User: The target is a cupin type-2 domain-containing protein.

Target sequence: MPTFFPEGKTININGEVELLAFQCQDTVVQLAAIAPGAIFPLHQHTESQIGMIFNGNLEMNLNGNKTVIQPLDHLYVAGANVLHGSANLLPETILGFDVKRIINPPRQGEDKPTILRVTPTENHATGLPCQSVTGSWFEIMITQIPPGKTIPKHQSSCQKMGIILNGKLDVYVGGKEQQLAYGNIYYAPPEIPHEISNFTDETLSLLDIFITQ

Starting minibinder: MTEEELDEKIEEALQLFFDFMKKNVDYYSNDVDEVIDATEDFFDYLSEFLDDEELEEVYFVINQTF

A model of the two together, with the target as the first chain:
Amino acid sequence: MPTFFPEGKTININGEVELLAFQCQDTVVQLAAIAPGAIFPLHQHTESQIGMIFNGNLEMNLNGNKTVIQPLDHLYVAGANVLHGSANLLPETILGFDVKRIINPPRQGEDKPTILRVTPTENHATGLPCQSVTGSWFEIMITQIPPGKTIPKHQSSCQKMGIILNGKLDVYVGGKEQQLAYGNIYYAPPEIPHEISNFTDETLSLLDIFITQ
Amino acid sequence: MTEEELDEKIEEALQLFFDFMKKNVDYYSNDVDEVIDATEDFFDYLSEFLDDEELEEVYFVINQTF
Repeated sequence: MPTFFPEGKTININGEVELLAFQCQDTVVQLAAIAPGAIFPLHQHTESQIGMIFNGNLEMNLNGNKTVIQPLDHLYVAGANVLHGSANLLPETILGFDVKRIINPPRQGEDKPTILRVTPTENHATGLPCQSVTGSWFEIMITQIPPGKTIPKHQSSCQKMGIILNGKLDVYVGGKEQQLAYGNIYYAPPEIPHEISNFTDETLSLLDIFITQ
Repeated sequence: MTEEELDEKIEEALQLFFDFMKKNVDYYSNDVDEVIDATEDFFDYLSEFLDDEELEEVYFVINQTF
């Protein structure tokens, strides 16, 4: 039976990086906390990887090309075997996430690093303000949920993971319900109904990761 | 070996990998062969302490973590 509210595994790397890793079938989602001055060393692997930060700014090295990404505006893409590393050059902790997945066969252009821009989108399915970015195996959608609003019960043909960016959301997946805040995710397997409600008095942001391949 | 003992070895390997790669690969490099060679050297070192099954699991977890 699939786990709709997976337990995160904490990984602390020398006090410089704290990761909370979630195994969602064949996909790993990690929430990262990157201490001031921390440098993720260059490495590479066959897993395709995407990531984004939620605050500050982060210097990325993608195959020797340096770029600074901005929170919620940029998604870095490191396809299979792309060298990648990052540096927090700020005096504050940076929060973000990454997703790792084997894409087989590799899609055209995946072995090239890129920075994608998140843009406003017309999404009539929710009727809520949102922005998104789409790649060859993923879609990221960030939805602002006003006080008292619900994203009504729905399902997707894709695997979907959700990160609660602020406050607390009431999340229903496949007959199970939990109240989630940042630090926990939901996982909706293909065709599993899910619903997200904001019962608070603040606008809350939900980041959804769709696995399209 | 118990699952707990393997988890401890993996956790140690993650710390060692992080430190080893920082020391042996310039963060500003664009040299893929340098990174591959350093990674191979790291796993050659670990092979002195871990059997093939353990090494395979460590390799998998490093790739999922970094």

Reply: The structures and binding changes described here are predicted, not measured.

User: After Q15S, Y28N and F66L, does the binder bind more or less avidly?

Reply: Apparently neither; predicted binding is about unchanged, so the start remains the running best. In helix 1, Ser15 still hydrogen-bonds to target Asn14, while loop residue Asn28 hydrogen-bonds to target Lys66. Both Ser15 and the terminal Leu66 give up packing against target Ile13, which new contacts from helix 1 may offset.

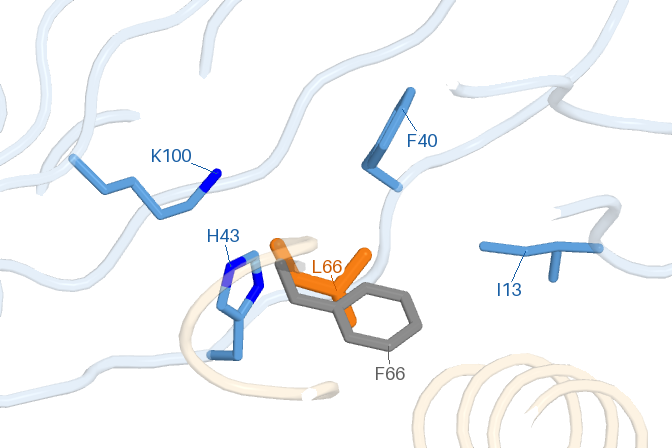
F66L beside target Ile13, Phe40, His43 and Lys100, with the old side chain gray, the new orange and target residues blue. The close-ups each come from a single predicted structure, whose polar contacts are dashed; the text follows the consensus of the predictions, so the two can differ.

User: How does the N30F, T39Q, Q64L variant compare with the running best in affinity?

Reply: It is predicted to outperform it and becomes the running best. Loop residue Phe30 rests against target Asn63 and Gly64, which asparagine only grazed. In helix 2, Gln39 reaches target His43 and the Gln44 backbone, where threonine had no lasting contact. In helix 3, Leu64 trades a hydrogen bond to target Glu47 for packing against target Val28 and Ile102. Burying more nonpolar surface plausibly helps, though no single replacement can take the credit.

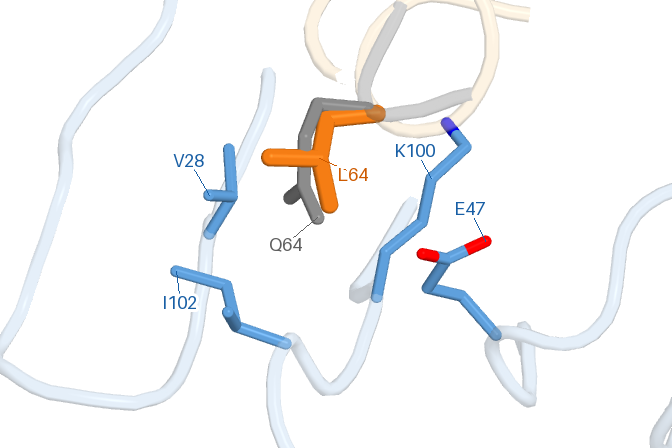
Q64L with target Val28, Glu47, Lys100 and Ile102.

User: I only have budget for variants that improve binding. Does F66L alone qualify?

Reply: It doesn't; predicted binding goes down, so Phe66 stays. Leucine keeps the backbone hydrogen bonds to target His43 and His84 and the packing against target Phe40 and His43, but misses target Ile13. Helix 1 also sheds contacts. Which loss matters, if any, is unclear.

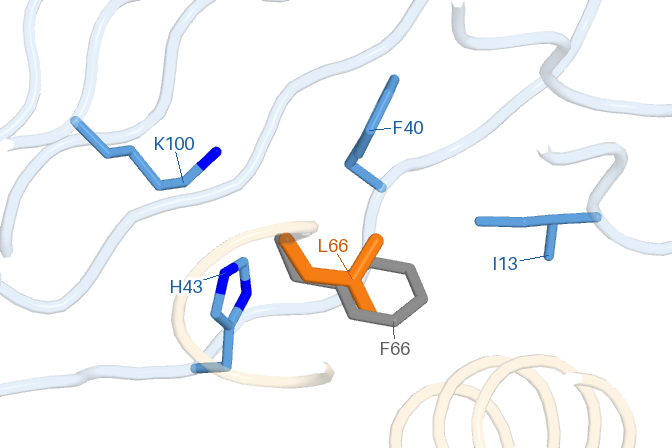
F66L with target Ile13, Phe40, His43 and Lys100.

User: Should the combination of F18V, Y27L and Q39N be avoided?

Reply: Yes, modelled binding drops sharply. In helix 1, the smaller Val18 no longer reaches target Glu16 and Val17. The binder's loop residue Tyr27 lay across target Ile39 and Gly85 to Ala87, hydrogen-bonding to target Glu59 and Asn61; leucine keeps only the Ile39 contact. The shorter Asn39 loses the bond to target Gln44. Each loss could contribute.

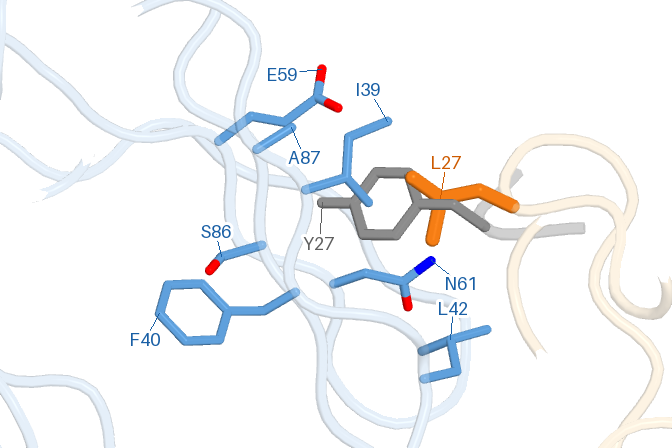
Y27L with target Ile39, Glu59, Asn61, Ser86 and Ala87.

User: Is complex formation favoured or disfavoured by D19Q, Y28M and F66N?

Reply: Strongly disfavoured, in the prediction. Gln19 in helix 1 loses aspartate's hydrogen bond to target Asn14, while Met28 touches target Lys66 as tyrosine did. Asn66 retains its backbone bonds but leaves target Ile13 and Phe40. A small polar amide probably suits those greasy neighbours poorly, although its effect is not isolated.

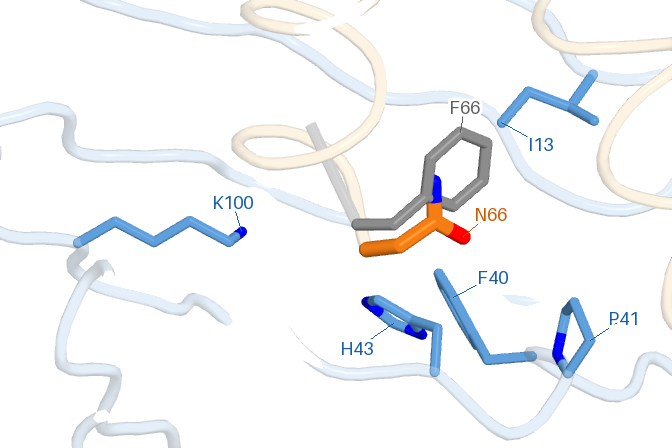
F66N with target Ile13, Phe40, Pro41 and His43.

User: With D7Q, F18N and V35Y, is binding more or less avid?

Reply: Far less avid, the prediction suggests. The binder cannot be placed reliably, so its new contacts are unknown. Previously, Asp7 in helix 1 skimmed target Lys9, Phe18 covered target Ile13, Glu16, Val17 and Pro41, and Val35 in helix 2 met target Leu42 and Leu83. Lost hydrophobic packing at 18 or crowding at 35 might be responsible.

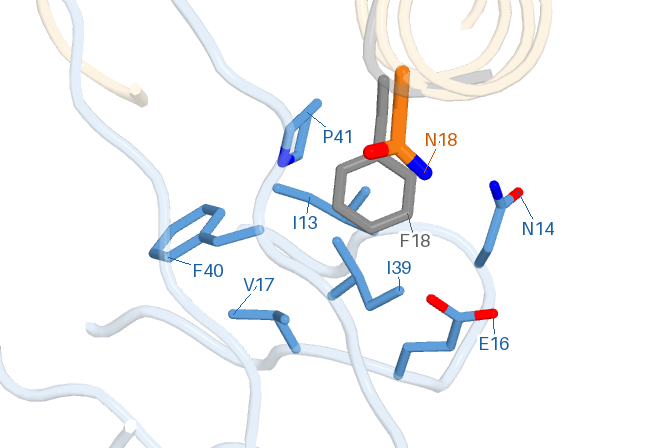
F18N with target Ile13, Glu16, Val17 and Pro41.

User: How does the affinity of the F30N, L64F, T65H variant compare with the running best?

Reply: It is expected to fall short. Asn30 only brushes target Asn63 and Gly64, where phenylalanine packed. In helix 3, Phe64 adds target Gln23 and His65 adds target Ile11, but both lose their backbone hydrogen bonds to target Lys100. The bulkier rings may displace the end of the helix.

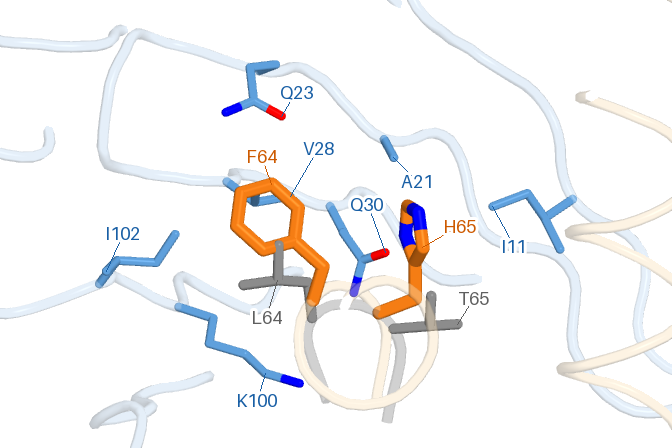
L64F and T65H with target Ile11, Gln23, Val28, Gln30, Lys100 and Ile102.

User: Does L14Y qualify for my budget?

Reply: It doesn't; computed binding falls steeply. Leu14 in helix 1 sits against target Ile11. Tyrosine keeps that contact and adds target Ile13, while binder Phe30 loses target Asn63. These contacts don't explain so large a drop, though a bigger, hydroxyl-bearing ring may fit badly against the isoleucines.

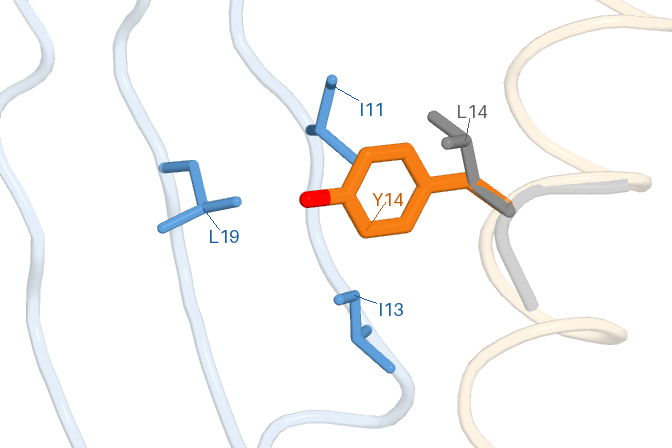
L14Y with target Ile11, Ile13 and Leu19.

User: Should I avoid combining D19E, M21V and N63Q?

Reply: Yes, a large drop in binding is predicted. Glu19 still bonds to target Asn14 but lies near target Glu16, where like charges may repel. Val21, also in helix 1, preserves methionine's contact with target Pro41. In helix 3, Gln63 stays against target His45 but loses its backbone hydrogen bond there. These modest changes leave the size of the drop unexplained.

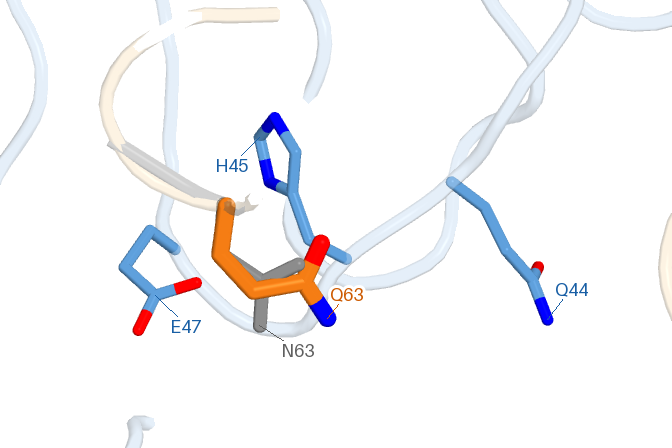
N63Q with target Gln44, His45 and Glu47.

User: Do V35T, L64R and F66L favour or disfavour complex formation?

Reply: They are predicted to disfavour it. Thr35 keeps valine's contacts but brings a hydroxyl to target Leu42 and Leu83. Arg64 gains a salt bridge to target Glu47 while losing target Ile102 and Lys100. Leu66 loses target Ile13 and His84. Since F66L is unfavourable alone, the other two cannot be judged separately.

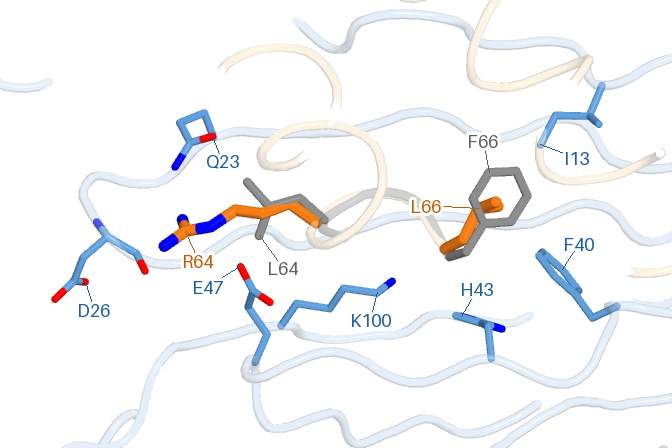
F66L and L64R with target Ile13, Phe40, His43, Glu47 and Lys100.

User: After Q15S alone, does the binder hold on more or less avidly?

Reply: Apparently neither; modelled binding looks much the same. Gln15 touched target Ile13 and hydrogen-bonded to the backbone of target Asn12 and Asn14. Serine bonds only to Asn14, suggesting that glutamine's reach is dispensable. The running best keeps Gln15.

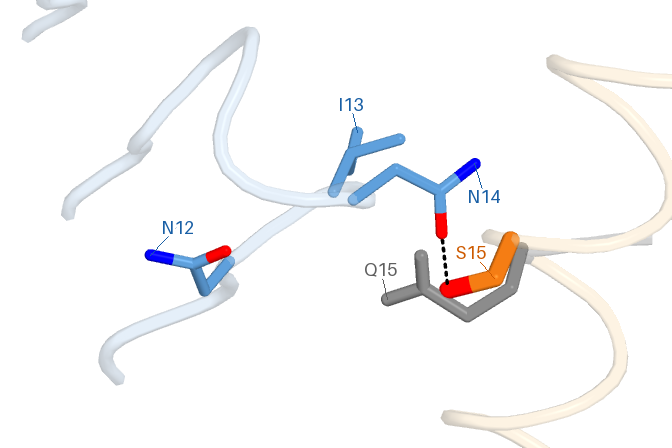
Q15S with target Asn12, Ile13 and Asn14.

User: How does D7L compare with the running best in affinity?

Reply: It is predicted to match it closely and is not carried forward. Asp7 hardly meets target Lys9, and leucine finds no stable partner, as befits a peripheral position. Binder Phe30 also slips off target Asn63 and Gly64 without evident cost.

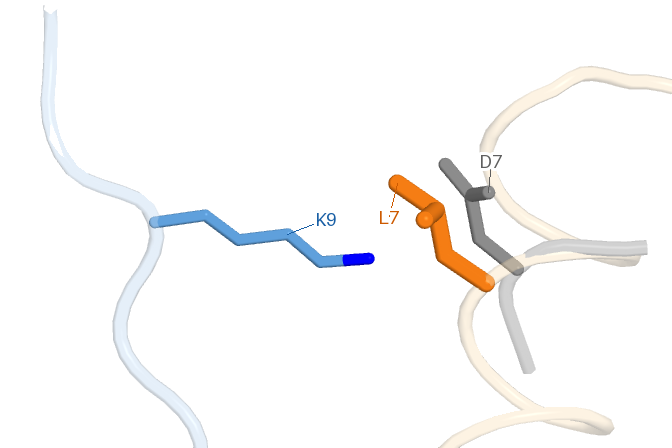
D7L with target Lys9.

User: Does the Q15V, F18M, Y27H variant earn a place in my budget?

Reply: It doesn't; predicted binding is flat. Val15 gives up glutamine's hydrogen bonds and leans on target Asn14. Met18 holds target Ile13, Glu16 and Pro41, losing Val17. His27 lacks tyrosine's hydrogen bonds but still covers target Ile39, Gly85 and Ser86. A long hydrophobic chain and a flat ring may preserve what Val18 and Leu27 did not.

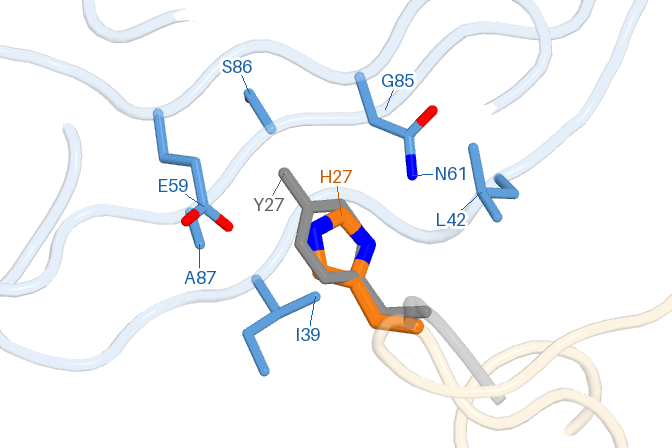
Y27H with target Ile39, Glu59, Asn61, Gly85 and Ser86.

User: Should F66I be avoided?

Reply: Not necessarily; it is computed to be neutral, though Phe66 stays. Isoleucine keeps target Phe40 and His43 but loses target Ile13 and the bond to His84. Leucine also misses Ile13, so that loss alone cannot explain its poorer result. New salt bridges from binder Glu3 and Asp7 to target Lys9 may compensate here.

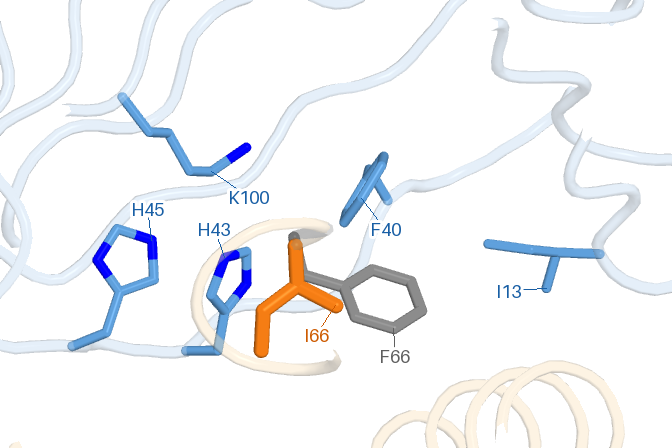
F66I with target Ile13, Phe40, His43 and His45.

User: Is complex formation favoured or disfavoured by V35I?

Reply: Favoured, according to the prediction, making this the running best. Ile35 meets target Leu42 and Leu83 as valine did, and its extra carbon probably fills the space better. Binder Tyr27 and Phe30 now reach target Leu42, and Phe30 also meets target Leu83. That seemingly outweighs losing Tyr27's bond to the target Glu59 backbone and Tyr28's contact with target Lys66.

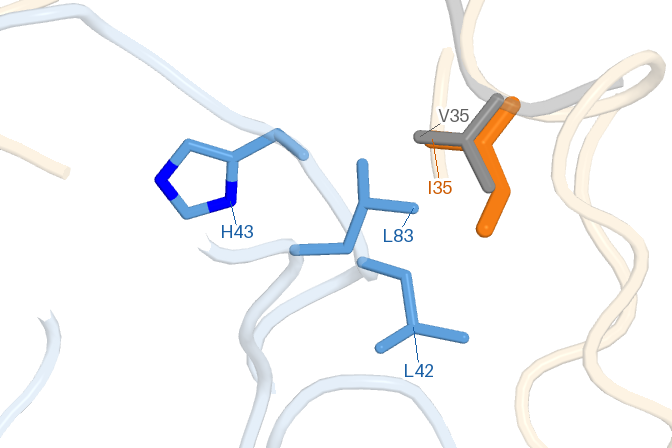
V35I with target Leu42, His43 and Leu83.

User: Which design is best overall?

Reply: The one carrying N30F, V35I, T39Q and Q64L, which has a confidently modelled interface and is predicted to bind better than the start.

Final sequence: MTEEELDEKIEEALQLFFDFMKKNVDYYSFDVDEIIDAQEDFFDYLSEFLDDEELEEVYFVINLTF

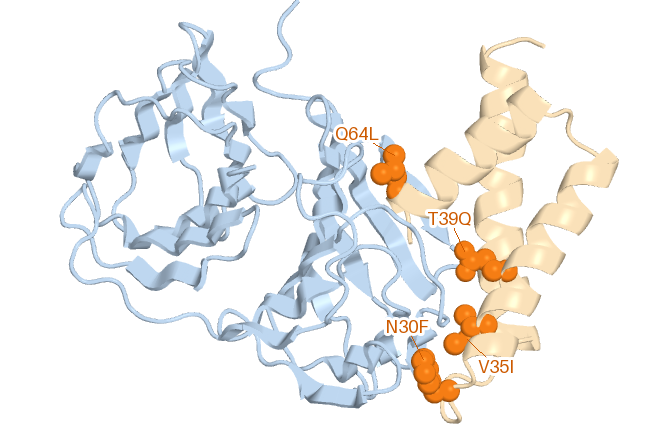
The final complex, with the target pale blue, the binder pale orange and side chains that differ from the start as orange spheres.

User: What does this target want from a binder?

Reply: The predictions favour closely fitted hydrophobic side chains. The clearest gain is isoleucine at binder position 35, against target Leu42 and Leu83. Binder Phe30 beside that patch, Gln39 reaching the target Gln44 backbone, and Leu64 against target Val28 and Ile102 help as a group.

They also favour keeping leucine at binder position 14 against target Ile11, and phenylalanine or isoleucine at 66 against target Phe40 and His43. Combined variants suggest a large hydrophobic residue at 18, an aromatic ring at 27, and intact backbone hydrogen bonds from helix 3 to target His45 and Lys100. Binder positions 7 and 15 appear tolerant.

The predictions argue against tyrosine at 14 and leucine at 66 and, less certainly because they came with other replacements, valine or asparagine at 18, leucine at 27 and asparagine at 66.